The target is a DUF3237 domain-containing protein from Oscillospiraceae.

Target sequence, possibly a single domain of the protein: MTELIVTINVTTYDAYMFDSENSRVVMIPFSGVAEGNYFAGKTIADGIDTQITAGGSFTLSARYMLEGTDRSGEKCRLFIENNGTSLDNCVPKIYTDSKELAFLESARLTADVECVANGVVVRIYMHS

Starting nanobody, numbered sequentially along the chain: EVQLVESGGGLVQAGGSLRLSCVASGIKVSKLPIAWYRQPPGNERDWVATIIAASTIYADSVKGRFTVSRDNAKNTLYLQMNSLEPEDTATYYCWDISRDIWGQGTLVTVSS

Here is the predicted structure of the unmutated complex.
């Protein structure tokens, strides 16, 4: 069973990068607006997506906090850390102060990331 | 099996323009962090430009003359090259950063 938990429309800003003999590092600030049956809200500060190529491997890690409402209408926050080896191979972790959404902290989650004109669309799925 | 195929290279006069294409197969271009590199004859590959999400970053030597864009509908990345100089002569490659996959390259020759 695969269920869509949240869709996050991400706007990315100018990236910061260096390229050296040993590594390439790209840091991408972003903001986001989340929509879905479980949670709706927006980032409370810019998130950061850091992409590193080193030692023959590529990794990405995005960290951000959103504030919004859960299904009960109560104000809450989500902290999301999305780690992956490609945009189509990402495993997010979600932490929250919502009692309604606490089950997400132990859920088996995946994220799909798709590039669009002004940023990315992130879709987070729960698997059971 | 992700593949990248470059095209659009050729002979052009200094001051001219060319548009290179990098067509992806086996994956959508919307799923790729991609860079353009070039290899001048007898030299190492030099970084040209990178597109990740909606962010584009350029080497100083091409900034203001080259533009990278992504066309999700055609599954293609473009490199628009304007105001070409003889120093831009190279084989141009696109590179899938996340999978370390390179295209075969397309030769650009800029004559004076």
């Amino acid at each position: 069973m695969t269920e869509l938990i949240v869709t996050i429309n991400v706007t990315t800003y100018d990236a910061y990068m260096f390229d050296s003999e040993n590594s390439r590092v790209v840091m991408i600030p972003f903001s986001g607006v989340a929509e879905g049956n479980y949670f709706a809200g927006k980032t409370i500060a810019d998130g950061i997506d850091t992409q590193i190529t080193a030692g023959g491997s590529f990794t990405l890690s995005a960290r951000y906090m959103l504030e919004g409402t859960d299904r009960s209408g109560e104000k809450c926050r989500l902290f999301i850390e999305n780690n992956g080896t490609s945009l189509d191979n990402c495993v997010p972790k979600i932490y929250t102060d919502s009692k309604e959404l606490a089950f997400l902290e132990s859920a088996r989650l995946t994220a799909d990331v798709e590039c669009v004109a002004n940023g990315v669309v992130v879709r987070i799925y729960m698997h059971s | 099996e992700v593949q990248l195929v470059e095209s659009g290279g050729g002979l052009v006069q200094a001051g001219g323009s060319l548009r290179l294409s990098c067509v992806a197969s086996g994956i959508k271009v919307s799923k790729l962090p991609i860079a353009w590199y070039r290899q001048p004859p007898g030299n190492e590959r030099d970084w040209v430009a990178t597109i990740i999400a909606a962010s584009t970053i350029y080497a100083d030597s091409v900034k203001g003359r080259f533009t990278v864009s992504r066309d999700n509908a055609k599954n293609t990345l473009y490199l628009q090259m304007n105001s070409l100089e003889p120093e831009d002569t190279a084989t141009y490659y696109c590179w899938d950063i996340s999978r370390d996959i390179w295209g075969q390259g397309t030769l650009v020759t800029v004559s004076s």

All structures here are computed, and every effect on binding is judged from those models rather than measured.

Q: What does S30G+P33V, in the binder's CDR1, do to the starting design?

A: The pair is predicted to strengthen binding and becomes the incumbent. G30 gives up serine's contact with target E114 but keeps the backbone hydrogen bond to C115. V33 rests against target F58 and L87, as proline did. Small contacts shift elsewhere, with no clear explanation for the gain, and neither substitution can be credited alone.

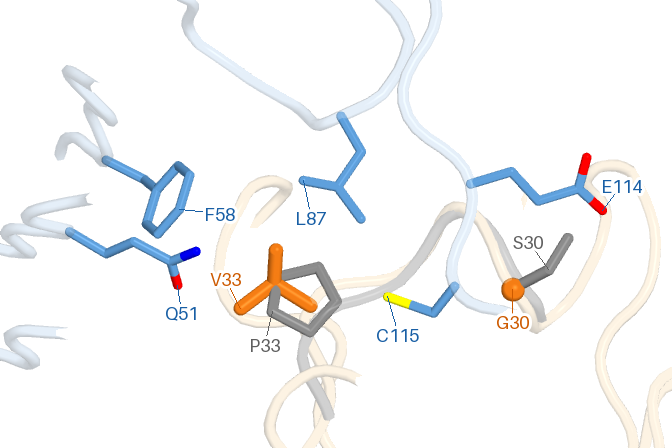
S30G+P33V near target F58, L87, E114 and C115, with old side chains in gray, new ones in orange and target residues in blue. Throughout, dashed lines are the polar contacts of just the one model drawn; the discussion ignores those that don't recur across predictions.

Q: How does A54N, in CDR2, fare?

A: It is predicted to be helpful and is carried forward. Alanine only grazes target T12 and the A117–G119 loop, whereas asparagine hydrogen-bonds to T12, including its backbone. The amide probably suits the polar groups available on this strand, which a methyl group cannot pair with.

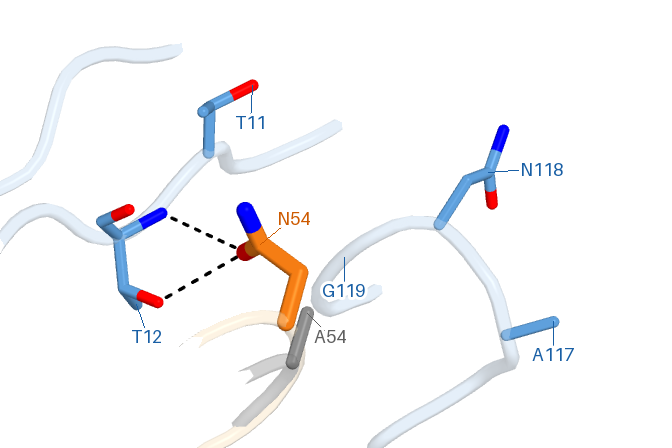
A54N beside target T12, A117, N118 and G119.

Q: What about S55N, one position along?

A: This step is predicted to be harmless but no improvement, so the incumbent stays. Serine's hydrogen bond to target T12 gives way to one from asparagine to the Y13 backbone. Binder N54 gains contacts with the target's A117–N118 loop, while framework R70 loses its bond to the V116 backbone. The exchanges appear to cancel out.

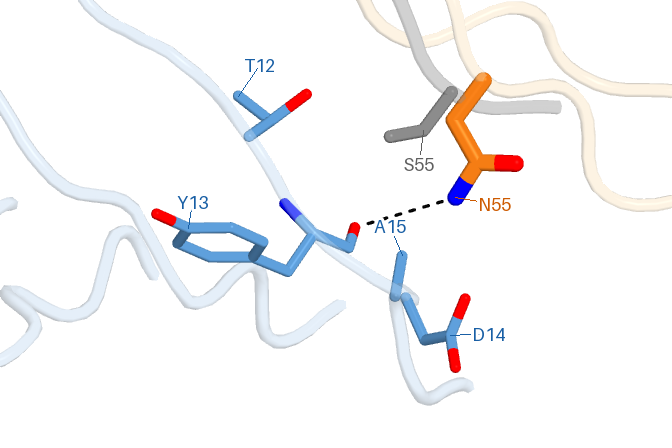
S55N with target T12, Y13, D14 and A15.

Q: What happens with A53Y, also in CDR2?

A: Binding is predicted to weaken, and alanine stays. It sits against target G119 and V120, while tyrosine reaches I28, L87 and C115 and hydrogen-bonds to D49 and Q51. However, binder Y37, W47 and S55 lose contacts with target D19, M17 and T12, respectively. Making room for the ring probably unsettles the rest of the interface.

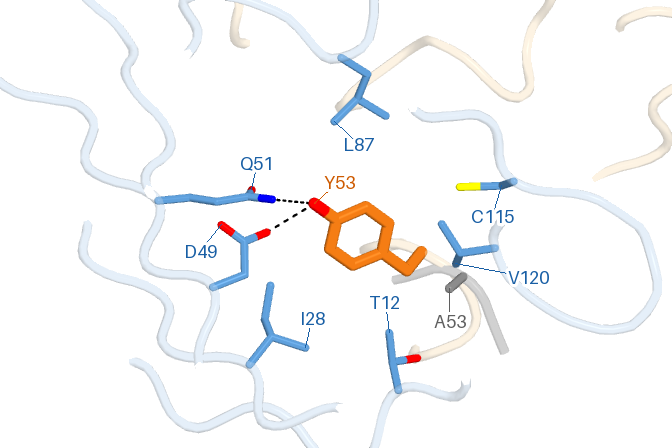
A53Y among target T12, I28, D49, Q51, L87, C115 and V120.

Q: Back in CDR1, what is the effect of V33Q?

A: It is predicted to be harmful, so valine is retained. Glutamine still touches target L87 and adds a hydrogen bond to Q51, but it loses F58. Binder I97 also loses contact with target R24. A compact nonpolar side chain seems a better match for the oily F58–L87 patch than a flexible amide.

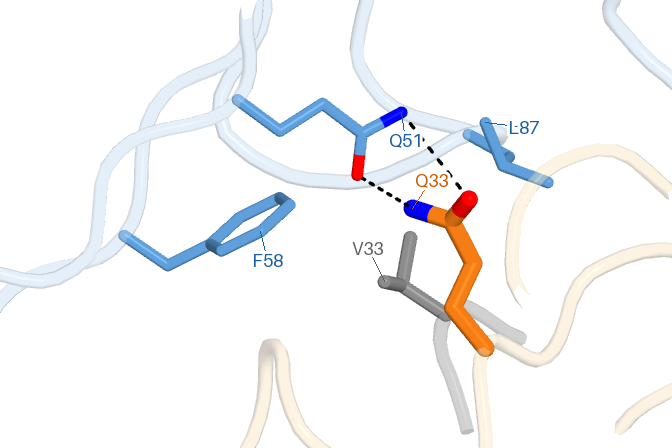
V33Q near target Q51, F58 and L87.

Q: How does A53G compare with the incumbent?

A: A53G is predicted to strengthen binding and joins the incumbent. Glycine only brushes target G119 and V120, where alanine made firmer contact. Its neighbours benefit, as binder N54 and S55 gain backbone hydrogen bonds to target T12 and N54 meets N118. Removing the methyl group may let CDR2 settle closer to the T12 strand.

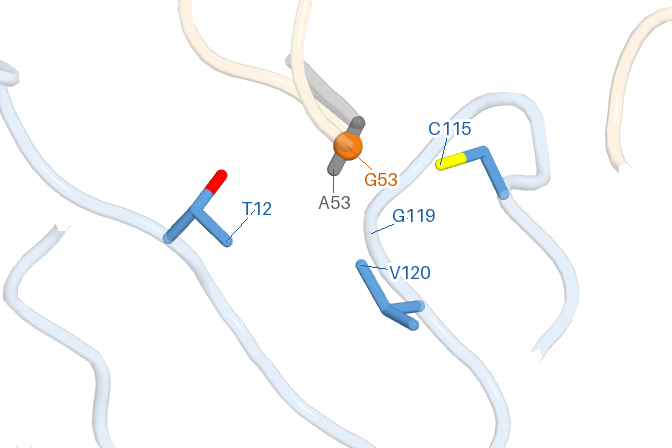
A53G beside target T12, C115, G119 and V120.

Q: In CDR3, what does R99L do?

A: The substitution is predicted to be harmful and is dropped. Arginine forms a salt bridge with target D88, whereas leucine finds no lasting partner. Binder K31 picks up a salt bridge to D88, apparently without making up the loss. This acidic spot seems to favor a positive charge at 99.

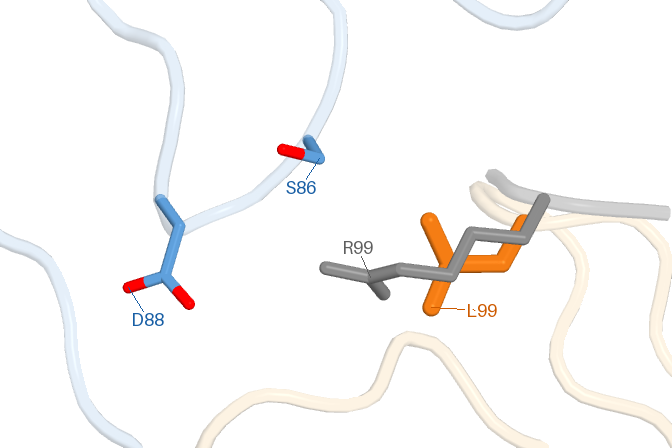
R99L near target S86 and D88.

Q: What follows from I57G, in CDR2?

A: Binding is predicted to weaken sharply, so isoleucine stays. It lies against target A15 and M17, and glycine has no side chain to reach them. With no other contact changes, the lost hydrophobic packing is the likely cause, perhaps compounded by a more flexible backbone.

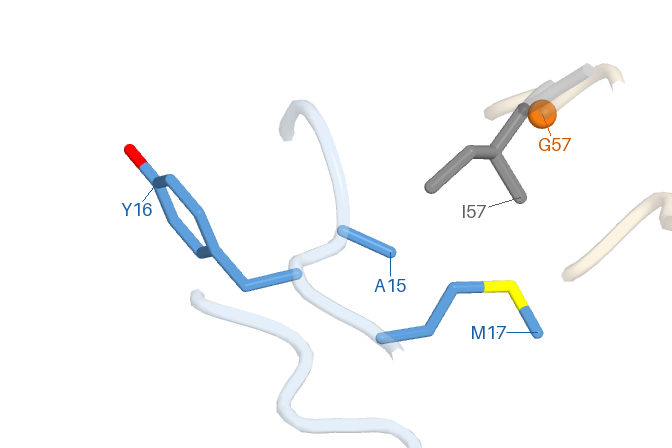
I57G with target A15, Y16 and M17.

Q: Returning to position 53, how does G53Q fare?

A: It is predicted to be very harmful and is not kept. Where glycine hardly touches the target, glutamine presses against T12, I28 and C115 and hydrogen-bonds to D49. Meanwhile, binder I52 loses its backbone bond to target T12, and Y37 lets go of D19. As with tyrosine, the new contacts seem to come at the expense of the overall fit.

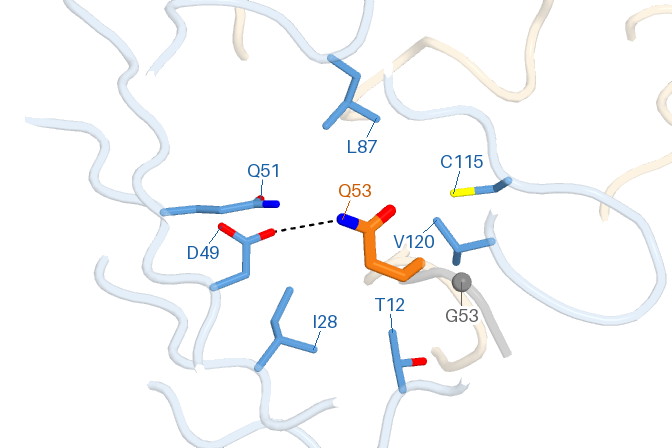
G53Q among target T12, I28, D49 and C115.

Q: And G53L, a nonpolar side chain in the same place?

A: This too is predicted to weaken binding greatly, and glycine remains. Leucine meets target I28, L87 and C115, chemically suitable partners, yet binder I52 and Y37 lose the same contacts as with glutamine. That polar and nonpolar side chains cause the same losses points to bulk as the problem.

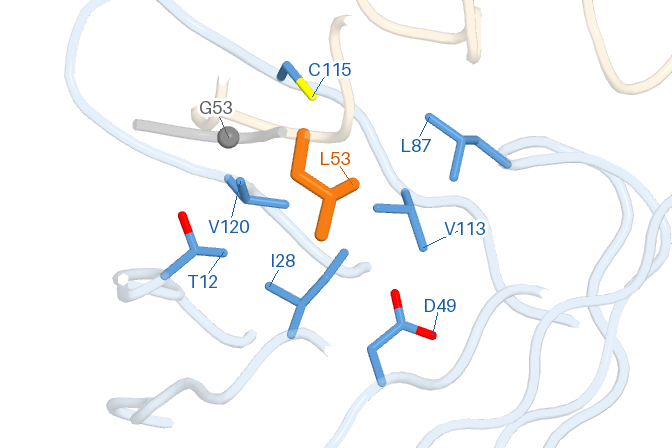
G53L among target I28, L87, C115 and V120.

Q: What does N54D, exchanging an amide for a carboxylate, do?

A: A large weakening of binding is predicted, and the incumbent stands. Asparagine hydrogen-bonds to target T12 and nestles against N118 and G119. With aspartate the nanobody docks differently, and D54 lies by target F58, forming a salt bridge with R24. Aspartate's charged side chain cannot donate a hydrogen bond, which may make the original site unsuitable.

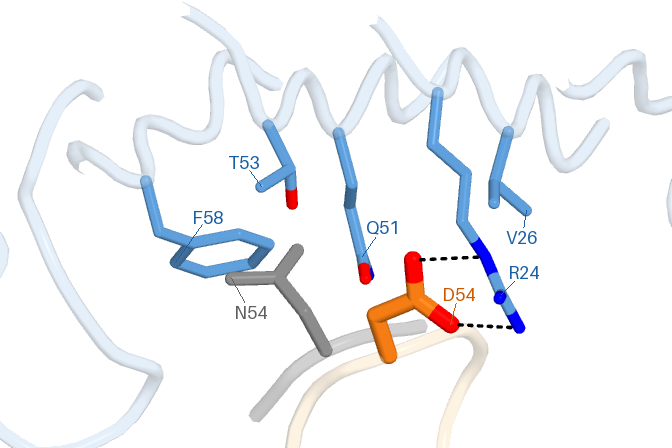
N54D near target R24, Q51 and F58, with the old binder laid onto the new pose.

Q: What is the result of G53E?

A: It is predicted to be very harmful and is discarded. The models give no reliable placement for this variant, so there are no new contacts to interpret. Crowding would fit the other results at 53, and a negative charge near target D49 could add to the difficulty.

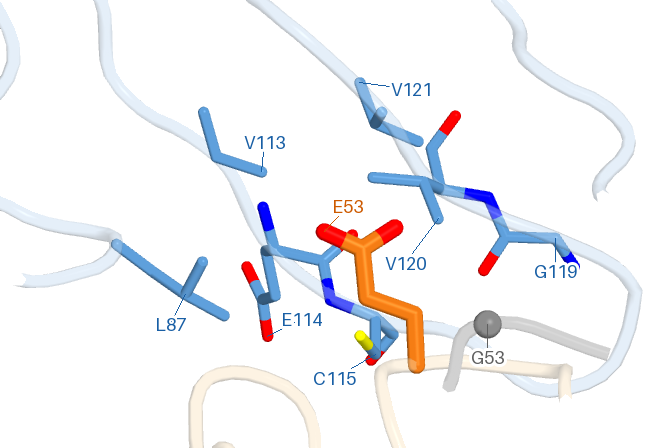
G53E laid onto the earlier design's pose, near target L87, C115, G119 and V120.

Q: How does N54G+S98G, spanning CDR2 and CDR3, perform?

A: Together they are predicted to weaken binding substantially, and neither is kept. G54 retains a backbone hydrogen bond to target T12 but loses asparagine's other contacts, and binder I52 and S55 also lose bonds to T12. G98 only skims target F58 and T85, whereas serine sits against F58 and S86. Both sites lose contact, so the cost cannot be assigned to either alone.

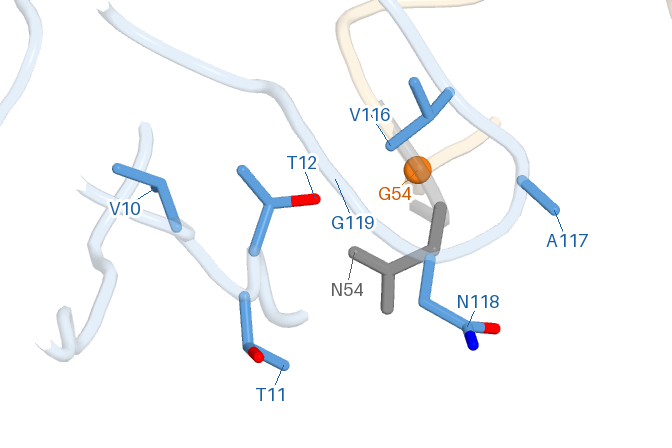
N54G, from N54G+S98G, beside target T12, N118 and G119.

Q: What about N54A+I57F, both in CDR2?

A: The combination is predicted to be harmful, leaving the incumbent unchanged. A54 touches target N118 but forms none of asparagine's hydrogen bonds to T12. F57 keeps target A15 while trading M17 for D14. The earlier benefit of A54N suggests that reversing it contributes, but phenylalanine's own effect is not isolated.

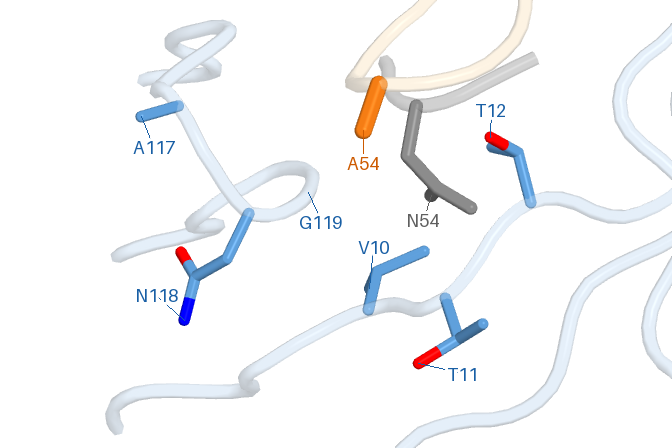
N54A, from N54A+I57F, beside target T12, N118 and G119.

Q: In CDR1, what does G30Y+K31S do?

A: It is predicted to be very harmful and is set aside. In the incumbent, G30 hydrogen-bonds to the target C115 backbone, while K31 touches E114 and forms a salt bridge with D112. The variant cannot be placed on the target with confidence. Added bulk at 30, lost charge at 31, or both could be responsible.

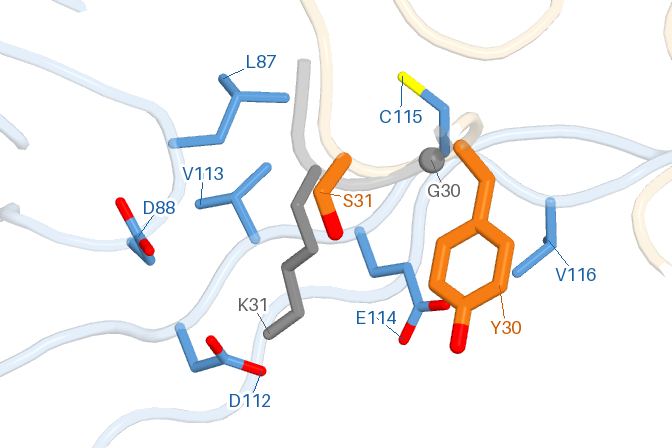
G30Y+K31S laid onto the earlier design's pose, near target D112, E114 and C115.

Q: How does S55N+S98T, in CDR2 and CDR3, compare?

A: The pair is predicted to weaken binding, so both serines stay. T98 keeps serine's contacts with target F58 and S86. N55 still hydrogen-bonds to target T12 and touches Y13, but loses serine's bonds involving the backbone, and binder R70 loses its bond to target V116. S55N was harmless before A53G, so serine may matter more in the current loop, though S98T could also be the cause.

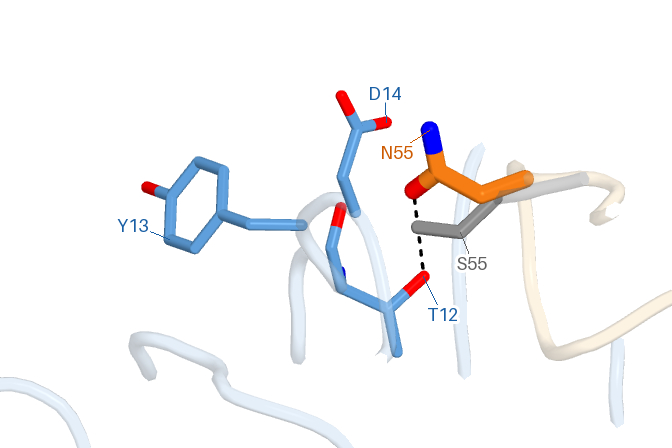
S55N, from S55N+S98T, with target T12, Y13 and D14.

Q: What is the effect of I57Y?

A: It is predicted to be harmful, and isoleucine is retained. Tyrosine hydrogen-bonds to the target Y13 backbone and lies against D14 and A15, but gives up M17. Binder Y37 also loses some contact with target D19. Glycine, phenylalanine and tyrosine at 57 all miss M17, suggesting that isoleucine's branched shape suits this surface.

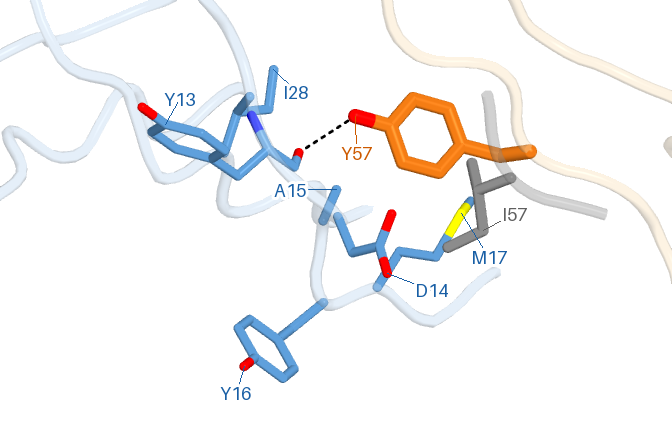
I57Y near target Y13, D14, A15 and M17.

Q: Which design is best overall?

A: The final incumbent carries S30G+P33V+A53G+A54N. It has a confidently modelled interface and is predicted to bind far better than the starting nanobody.

Final sequence: EVQLVESGGGLVQAGGSLRLSCVASGIKVGKLVIAWYRQPPGNERDWVATIIGNSTIYADSVKGRFTVSRDNAKNTLYLQMNSLEPEDTATYYCWDISRDIWGQGTLVTVSS

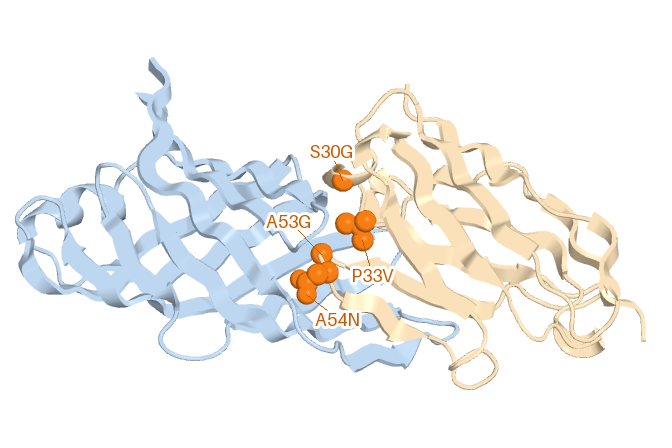
The whole final complex, with the target in pale blue, the binder in pale orange and side chains that differ from the start as orange spheres.

Q: What does this target want from a binder?

A: The predictions favor a CDR2 lying close against the target's T12 strand. That means glycine at binder position 53, a neutral hydrogen-bonding asparagine at 54, and a small polar residue such as serine at 55, all alongside the backbone bond from I52 to T12. They also favor compact hydrophobic side chains, with isoleucine at 57 for target A15 and M17, and valine at 33 for F58 and L87.

Around these, the best model pairs positive charges with target acids, R99 with D88 and K31 with D112, although only R99 is tested alone. Binder G30 bonds to the target C115 backbone and S98 rests against F58 and S86. Binder Y37, W47, T50, R70, N72 and I97 add contacts whose individual worth is untested.

The models disfavor bulk at 53, a negative charge at 54, glutamine at 33, glycine or tyrosine at 57, and loss of the charge at 99. On this target, they repeatedly favor keeping the whole interface seated over gaining new contacts at a single position.